User: What surface of the Proteus terrae tail fiber assembly protein does this antibody Fv cover?

Target: MIFFSKTENGFFDTDAHKYELPHDVVEIDETSYKNIISQHKNYGFLISSNDDGFPILIDTSIEQKKAENISFLSSELDRTEDAIKKLKRVIDRNIATEEERQHFDDLEVYSIELMRVRNQDGFPLKATFPNLPAWFK

Starting Fv: VH: QVQLVQSGAEVKKPGSSVKVSCKVSGGSLNRLYINWVRQAPGQGLEWMGRINLISGFTNYAQKFQGRVTITADESTSTAYMELSSLRSEDTAVYYCARQLQYDPLDIWGQGTMVTVSS VL: DIQMTQSPSSLSASVGDRVTITCQASQDIFDLLNWYQHKPGKAPNLLISDASRLQTGVPSRFSGSGSGTHFTFTISSLQPEDIATYYCQHHFGGSPITFGQGTKLEIK

In silico complex, binder last:
Amino acid sequence: MIFFSKTENGFFDTDAHKYELPHDVVEIDETSYKNIISQHKNYGFLISSNDDGFPILIDTSIEQKKAENISFLSSELDRTEDAIKKLKRVIDRNIATEEERQHFDDLEVYSIELMRVRNQDGFPLKATFPNLPAWFK
Amino acid sequence: QVQLVQSGAEVKKPGSSVKVSCKVSGGSLNRLYINWVRQAPGQGLEWMGRINLISGFTNYAQKFQGRVTITADESTSTAYMELSSLRSEDTAVYYCARQLQYDPLDIWGQGTMVTVSS
Amino acid sequence: DIQMTQSPSSLSASVGDRVTITCQASQDIFDLLNWYQHKPGKAPNLLISDASRLQTGVPSRFSGSGSGTHFTFTISSLQPEDIATYYCQHHFGGSPITFGQGTKLEIK
């Protein structure tokens, strides 16, 4: 019989080996075991567990996509805030040109839209980013 | 980059014990087992046991059951193998090796020579 | 526990020869068999995982095949640096790790 332990994140075949088994094992049929191992080894899926202690597969490309979206959002917020700070000097002293005032307004809208990305349904796996102001490259 | 660094060579008398350390540097400790494998002069590779570095769950080879104790300190990312009641045939190079989620032993420590002599 | 039997126990061959080593498991282990190279004074080196998967940086002259109970490891053209002892190794999840007894490869 094949068992899976959530605590050890591992499989145990009691017909092939004598084990001291973890206390949280669940029984897995041989077909499910073979499929899970094949997906892990051939396609790089990560083996994890659900709340009931059964093994599940996680697509590692999903985690990479999440990380890329988080990194991009953080980078865009940082450089946008820096640009806003620079323009705010001339805004506050009431010496901004019309172009500088328009750029400041564009960046404030962009920043607000960026801050809202983390509230989107499915974030961080799914993310729709606001359009970049054309002058802000 | 993950590395496994072991403690230095030891010379021991028969009947004593030895404790070898294996420090994991770099990488996540999640789903990580440290296995201990030895090779006596002129002999093959011999698995001794393993530990999950986070949970502390251990499996021992039957040959070493009762003489080997494998422990871990998660806070220092270090596994330890202690072999008691040493005999001359325990003279060997002792390796630690990483096993990530039942993958092969892909990263090995440099080995620790343990010499048991009068 | 599963027994792993390698054949031959030792082998002498000339540079350029095709070398074949076999490993037999006492029961069906699917493709869960790895091949290691071990040179004196160095740590073992993983060459092949899961019967046939060549590891990154390992020369293409090394190969493996098989499933079930019978596995083959091949060096297509032996080089001087390939002098080593070769081990097959089985594991299954949290099972005890089983090494074959090793095959010592020497140059004539």
């Amino acid at each position: 019989m094949i068992f899976f332990s959530k605590t050890e994140n591992g499989f145990f075949d009691t017909d092939a080996h004598k084990y001291e088994l973890p206390h949280d094992v669940v029984e897995i049929d041989e077909t499910s075991y073979k499929n899970i191992i094949s997906q892990h080894k051939n396609y790089g899926f990560l083996i994890s567990s659900n709340d009931d202690g059964f093994p599940i597969l996680i697509d590692t490309s999903i985690e990479q996509k999440k990380a890329e979206n988080i990194s991009f959002l953080s980078s865009e917020l940082d450089r946008t805030e820096d640009a806003i700070k620079k323009l705010k000097r001339v805004i506050d002293r009431n010496i901004a040109t019309e172009e500088e005032r328009q750029h400041f307004d564009d960046l404030e809208v962009y920043s607000i839209e960026l801050m809202r990305v983390r509230n989107q349904d499915g974030f961080p796996l799914k993310a729709t980013f606001p359009n970049l102001p054309a002058w802000f490259k | 980059q993950v590395q496994l660094v072991q403690s230095g060579a030891e010379v021991k008398k028969p009947g004593s014990s030895v404790k070898v350390s294996c420090k994991v540097s770099g990488g996540s400790l999640n789903r990580l087992y440290i296995n201990w494998v030895r090779q006596a002069p002129g002999q093959g590779l011999e698995w001794m046991g393993r530990i999950n570095l986070i949970s502390g769950f251990t499996n021992y080879a039957q040959k070493f059951q009762g003489r080997v104790t494998i422990t871990a300190d998660e806070s220092t990312s270090t596994a330890y193998m202690e072999l008691s009641s040493l005999r001359s045939e325990d003279t060997a190079v002792y390796y630690c090796a990483r096993q990530l989620q039942y993958d092969p032993l892909d990263i090995w420590g440099q080995g620790t020579m343990v010499t048991v002599s009068s | 526990d599963i027994q792993m039997t390698q054949s031959p126990s030792s082998l002498s061959a000339s540079v350029g020869d095709r070398v074949t080593i076999t490993c037999q498991a006492s029961q069906d282990i699917f493709d869960l068999l790895n091949w290691y190279q071990h040179k004196p004074g160095k740590a073992p080196n993983l060459l092949i995982s899961d019967a046939s998967r060549l590891q990154t940086g390992v020369p293409s002259r090394f190969s493996g095949s098989g499933s079930g109970t019978h596995f083959t490891f091949t060096i297509s053209s032996l080089q001087p640096e390939d002098i080593a002892t070769y081990y097959c190794q089985h594991h299954f999840g949290g099972s005890p790790i089983t090494f074959g007894q090793g095959t010592k490869l020497e140059i004539k």

Advisor: The modelled site spans the target's N9–D13 strand, its flanking loops, and a helical face from E30 to N42. Every structure and binding effect here comes from computation, not experiment. Numbering is sequential along each chain.

User: Can light-chain G94W be regarded as beneficial for engaging the target?

Advisor: No, it is predicted to be detrimental. Neither this CDR-L3 mutant nor the starting baseline has a reliable pose, so contacts cannot explain why.

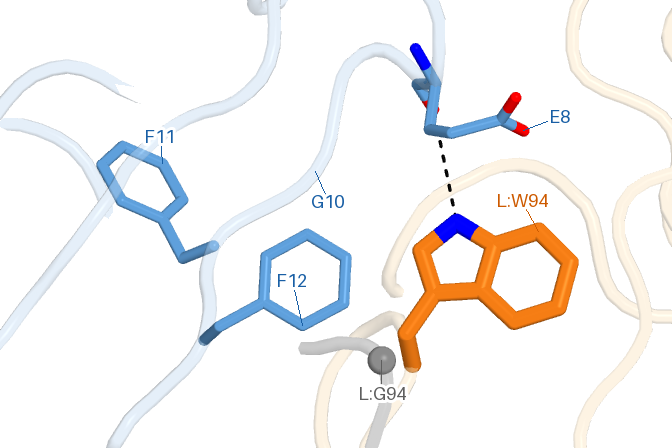
Light-chain G94W near target E8 and G10–F12, with the old side chain gray, the new orange and the target blue. The close-ups each come from a single predicted structure, whose polar contacts are dashed; the text goes by what most predictions agree on, which may be fewer bonds.

User: Claim: heavy-chain D103E binds better than the baseline. Agree or disagree?

Advisor: Disagree; predicted binding is about equal. This CDR-H3 substitution lengthens the side chain and keeps its charge, and placement remains uncertain.

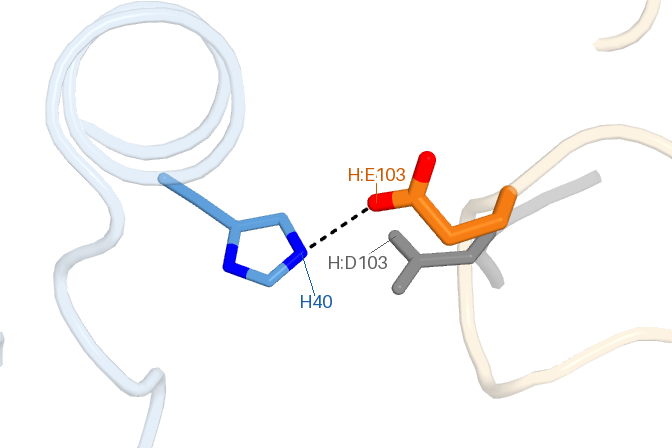
Heavy-chain D103E with target H40.

User: Does heavy-chain F57G + light-chain Q27L+L32F+R53Q strengthen binding?

Advisor: No, predicted binding weakens. Without a dependable pose, none of these CDR substitutions can be singled out.

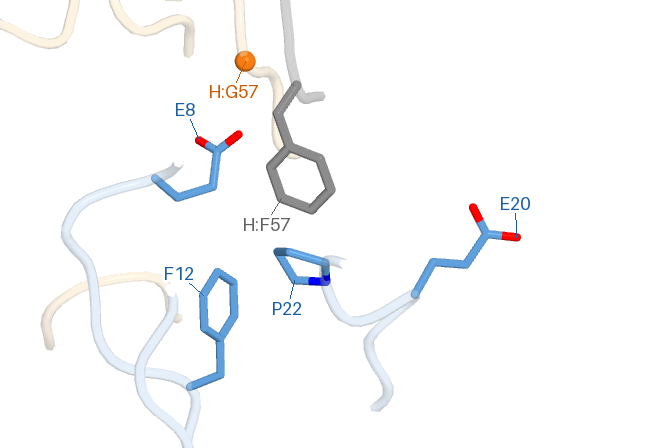
Heavy-chain F57G with target E8, F12, E20 and P22.

User: Before I order heavy-chain Y33F+S55I + light-chain L32R+R53M, does it hurt binding?

Advisor: Yes, computed binding suffers, again with no trustworthy contacts to interpret. The starting Fv remains the baseline.

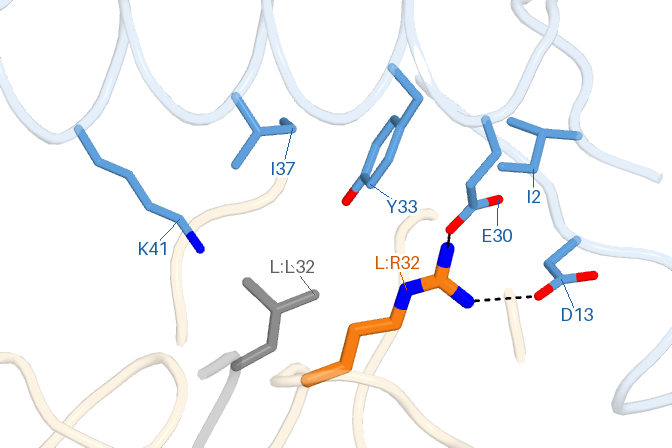
Light-chain L32R with target residues including Y33, I37 and K41.

User: Is light-chain F92Y predicted to improve on the baseline?

Advisor: Yes, an improvement, and it becomes the baseline. A credible pose emerges, with this CDR-L3 tyrosine against target D13 and Y33. Its added hydroxyl may suit that partly polar patch.

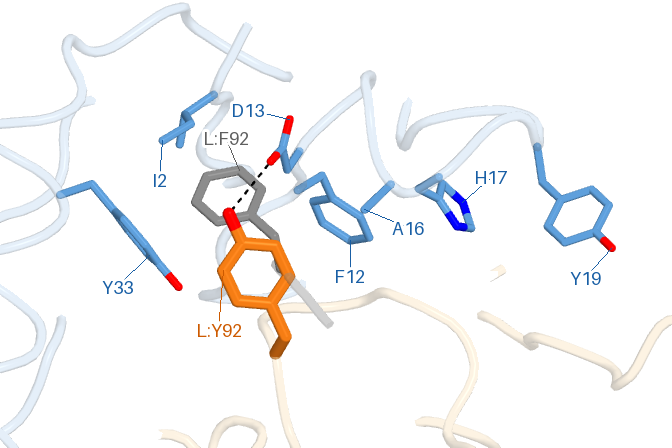
Light-chain F92Y with target residues including D13 and Y33.

User: Does heavy-chain Q101N reduce affinity?

Advisor: No, it raises predicted affinity and is kept. The CDR-H3 glutamine hydrogen-bonds to the target backbone at N9 and I47; asparagine retains only the N9 bond. Heavy-chain Y102 gains packing against target I37, so the shorter amide may let the loop settle better.

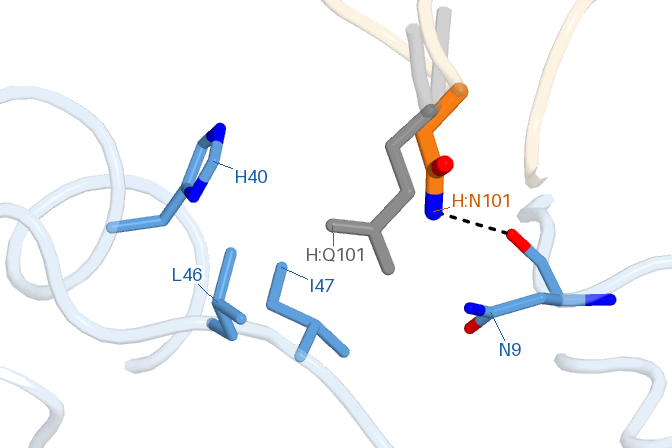
Heavy-chain Q101N with target N9, H40, L46 and I47.

User: Can heavy-chain S55G+N59D be considered beneficial?

Advisor: No, it is predicted to be severely detrimental, and the pose becomes unreliable. In the baseline's CDR-H2, S55 hydrogen-bonds to target E8, while N59 grazes target F12, Y19 and E20. Losing the hydroxyl or placing an acid near E20 could be responsible.

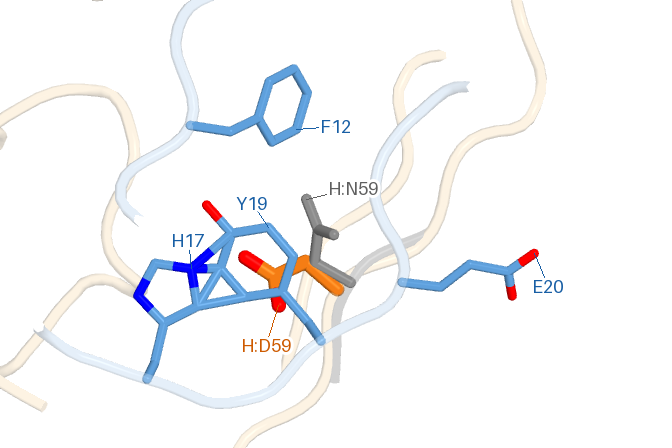
Heavy-chain N59D, overlaid on the earlier pose, with target F12, H17, Y19 and E20.

User: Claim: heavy-chain S55R+F57K is a better binder than the baseline. Agree?

Advisor: Disagree; it is expected to bind far worse, with no convincing placement. It removes both the serine bonded to target E8 and the ring resting on target E8, F12, L21 and P22. Flexible positive side chains apparently cannot replace that fit, despite the nearby acid.

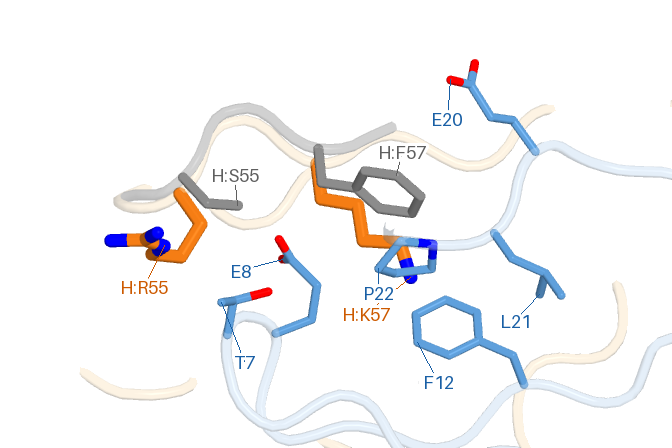
Heavy-chain S55R+F57K, overlaid on the earlier pose, with target residues including E8, F12 and P22.

User: Does light-chain Y92D strengthen binding?

Advisor: No, modelled binding gets much weaker and the pose uncertain. In the current baseline, the tyrosine contacts target I2 and Y33 and hydrogen-bonds to E30. Aspartate gives up the ring and is probably repelled by the target's acids.

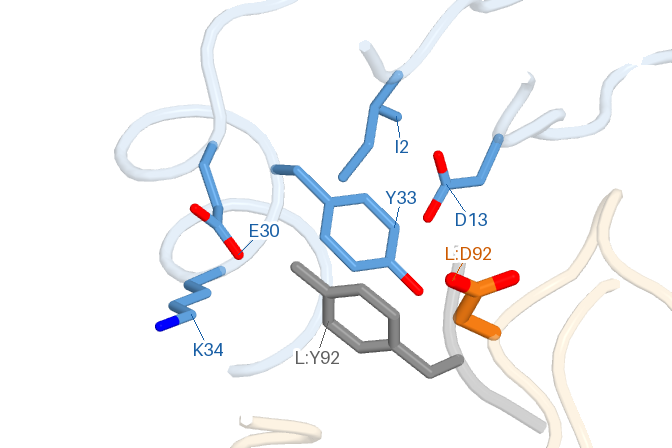
Light-chain Y92D, overlaid on the earlier pose, with target I2, D13, E30, Y33 and K34.

User: Before light-chain D31F goes on the order sheet, does it hurt binding?

Advisor: No, it is predicted to help and carries forward. This CDR-L1 position trades a salt bridge with target K41 for packing against S38 and K41; covering the lysine's hydrocarbon stem may be worth more here. Heavy-chain Y33 and Y102 also gain hydrogen bonds to target E8 and N9 respectively, while heavy-chain D103 loses its bond to target H40.

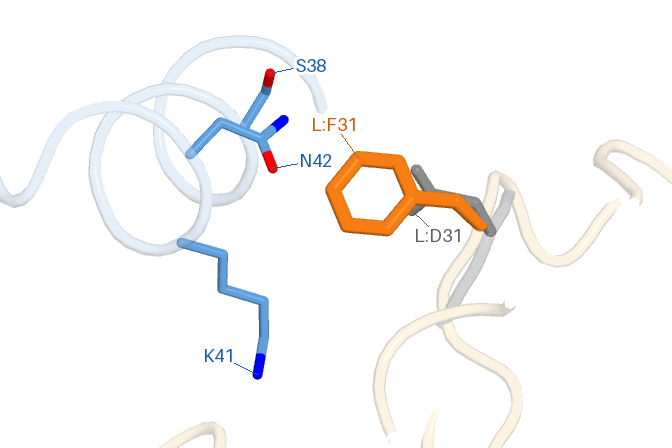
Light-chain D31F with target S38, K41 and N42.

User: Is heavy-chain Y33R+Y102L + light-chain G93V+G94L predicted to be an improvement?

Advisor: Yes, and this mutant becomes the baseline. In CDR-H1, arginine replaces tyrosine's hydrogen bond to target E8 with a salt bridge and a bond to its backbone. Heavy-chain L102 keeps target F11 and K41 but sheds the tyrosine's wider contacts.

Where the glycines offer only backbone, light-chain V93 lies against target F11–D13, and light-chain L94 covers target G10 and F12 while pairing backbones with F11. Fuller coverage of the strand plausibly helps, but no substitution earns the credit alone.

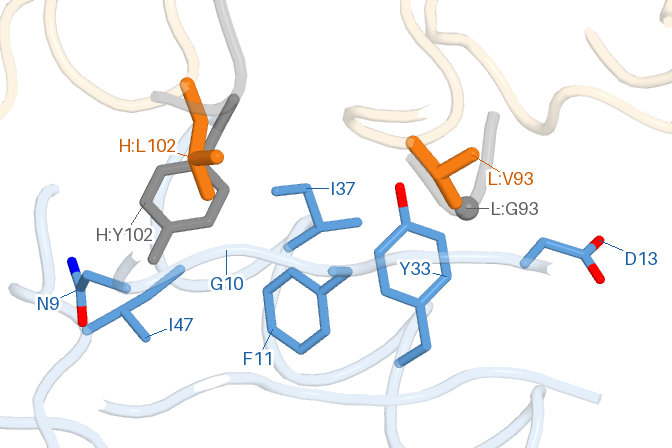
Heavy-chain Y102L + light-chain G93V with target residues including F11, D13 and I37.

User: Does light-chain H91N reduce affinity?

Advisor: No, computed affinity is essentially unchanged, so the baseline stands. Either side chain only brushes target Y33 and K41, suggesting little is at stake.

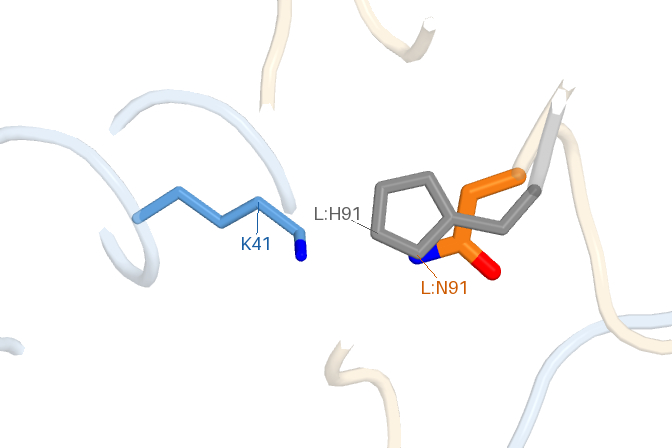
Light-chain H91N with target K41.

User: Can light-chain R53Y+I97A be regarded as beneficial?

Advisor: Yes, it is predicted to be beneficial, and both are kept. In CDR-L2, arginine's hydrogen bond to the target K41 backbone gives way to tyrosine's bond to N42. Removing positive charge beside that lysine may help. Light-chain Y92 also gains a bond to target D13. Neither residue at light-chain 97 makes lasting target contact, though an indirect effect is possible.

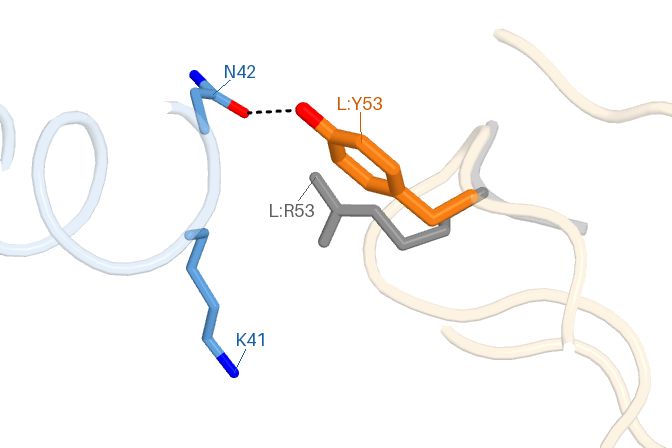
Light-chain R53Y with target K41 and N42.

User: Claim: heavy-chain N52Q + light-chain Y92S beats the baseline. Agree or disagree?

Advisor: Disagree; predicted binding is far worse. Glutamine loses asparagine's hydrogen bond to target E8, and serine loses tyrosine's hold on target D13, A16 and Y33. New contacts from light-chain D1, I2 and Q27 apparently cannot compensate. Either substitution could be to blame.

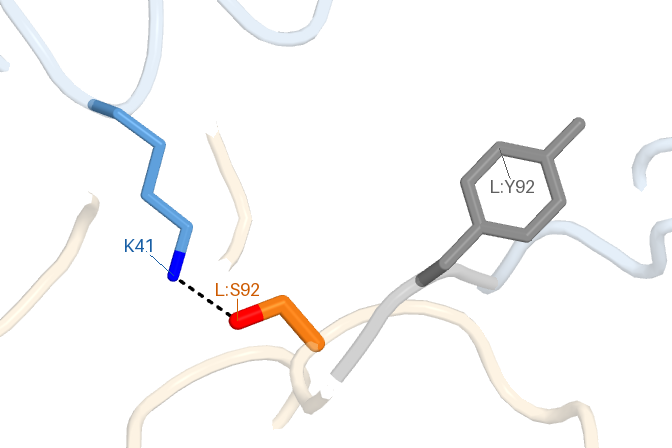
Light-chain Y92S with target K41, the old binder overlaid on the new pose.

User: Which design is best overall?

Advisor: The one carrying heavy-chain Y33R+Q101N+Y102L and light-chain D31F+R53Y+F92Y+G93V+G94L+I97A. It is predicted to bind far better than the start, through a confidently modelled interface.

Final Fv: VH: QVQLVQSGAEVKKPGSSVKVSCKVSGGSLNRLRINWVRQAPGQGLEWMGRINLISGFTNYAQKFQGRVTITADESTSTAYMELSSLRSEDTAVYYCARQLNLDPLDIWGQGTMVTVSS VL: DIQMTQSPSSLSASVGDRVTITCQASQDIFFLLNWYQHKPGKAPNLLISDASYLQTGVPSRFSGSGSGTHFTFTISSLQPEDIATYYCQHHYVLSPATFGQGTKLEIK

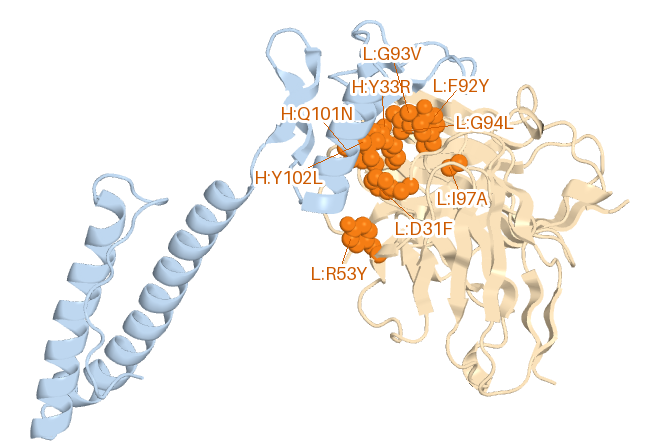
The final complex, target pale blue and binder pale orange, with substituted side chains as orange spheres.

User: What does this target want from a binder?

Advisor: Along the target strand, the predictions favor aliphatic side chains at light-chain 93 and 94 and heavy-chain 102, though these arrive together, plus a short amide at heavy-chain 101. Target E8 takes a salt bridge from heavy-chain R33 and hydrogen bonds from heavy-chain N52 and S55, with heavy-chain F57 alongside. Along the helix, they favor light-chain aromatics: Y92 between target Y33 and D13, F31 against target S38 and K41, and probably Y53 at target N42.

They disfavor aspartate at light-chain 92 and, at least in the starting Fv, tryptophan at light-chain 94. Combined substitutions also caution against shrinking light-chain Y92 or disturbing heavy-chain N52, S55 and F57.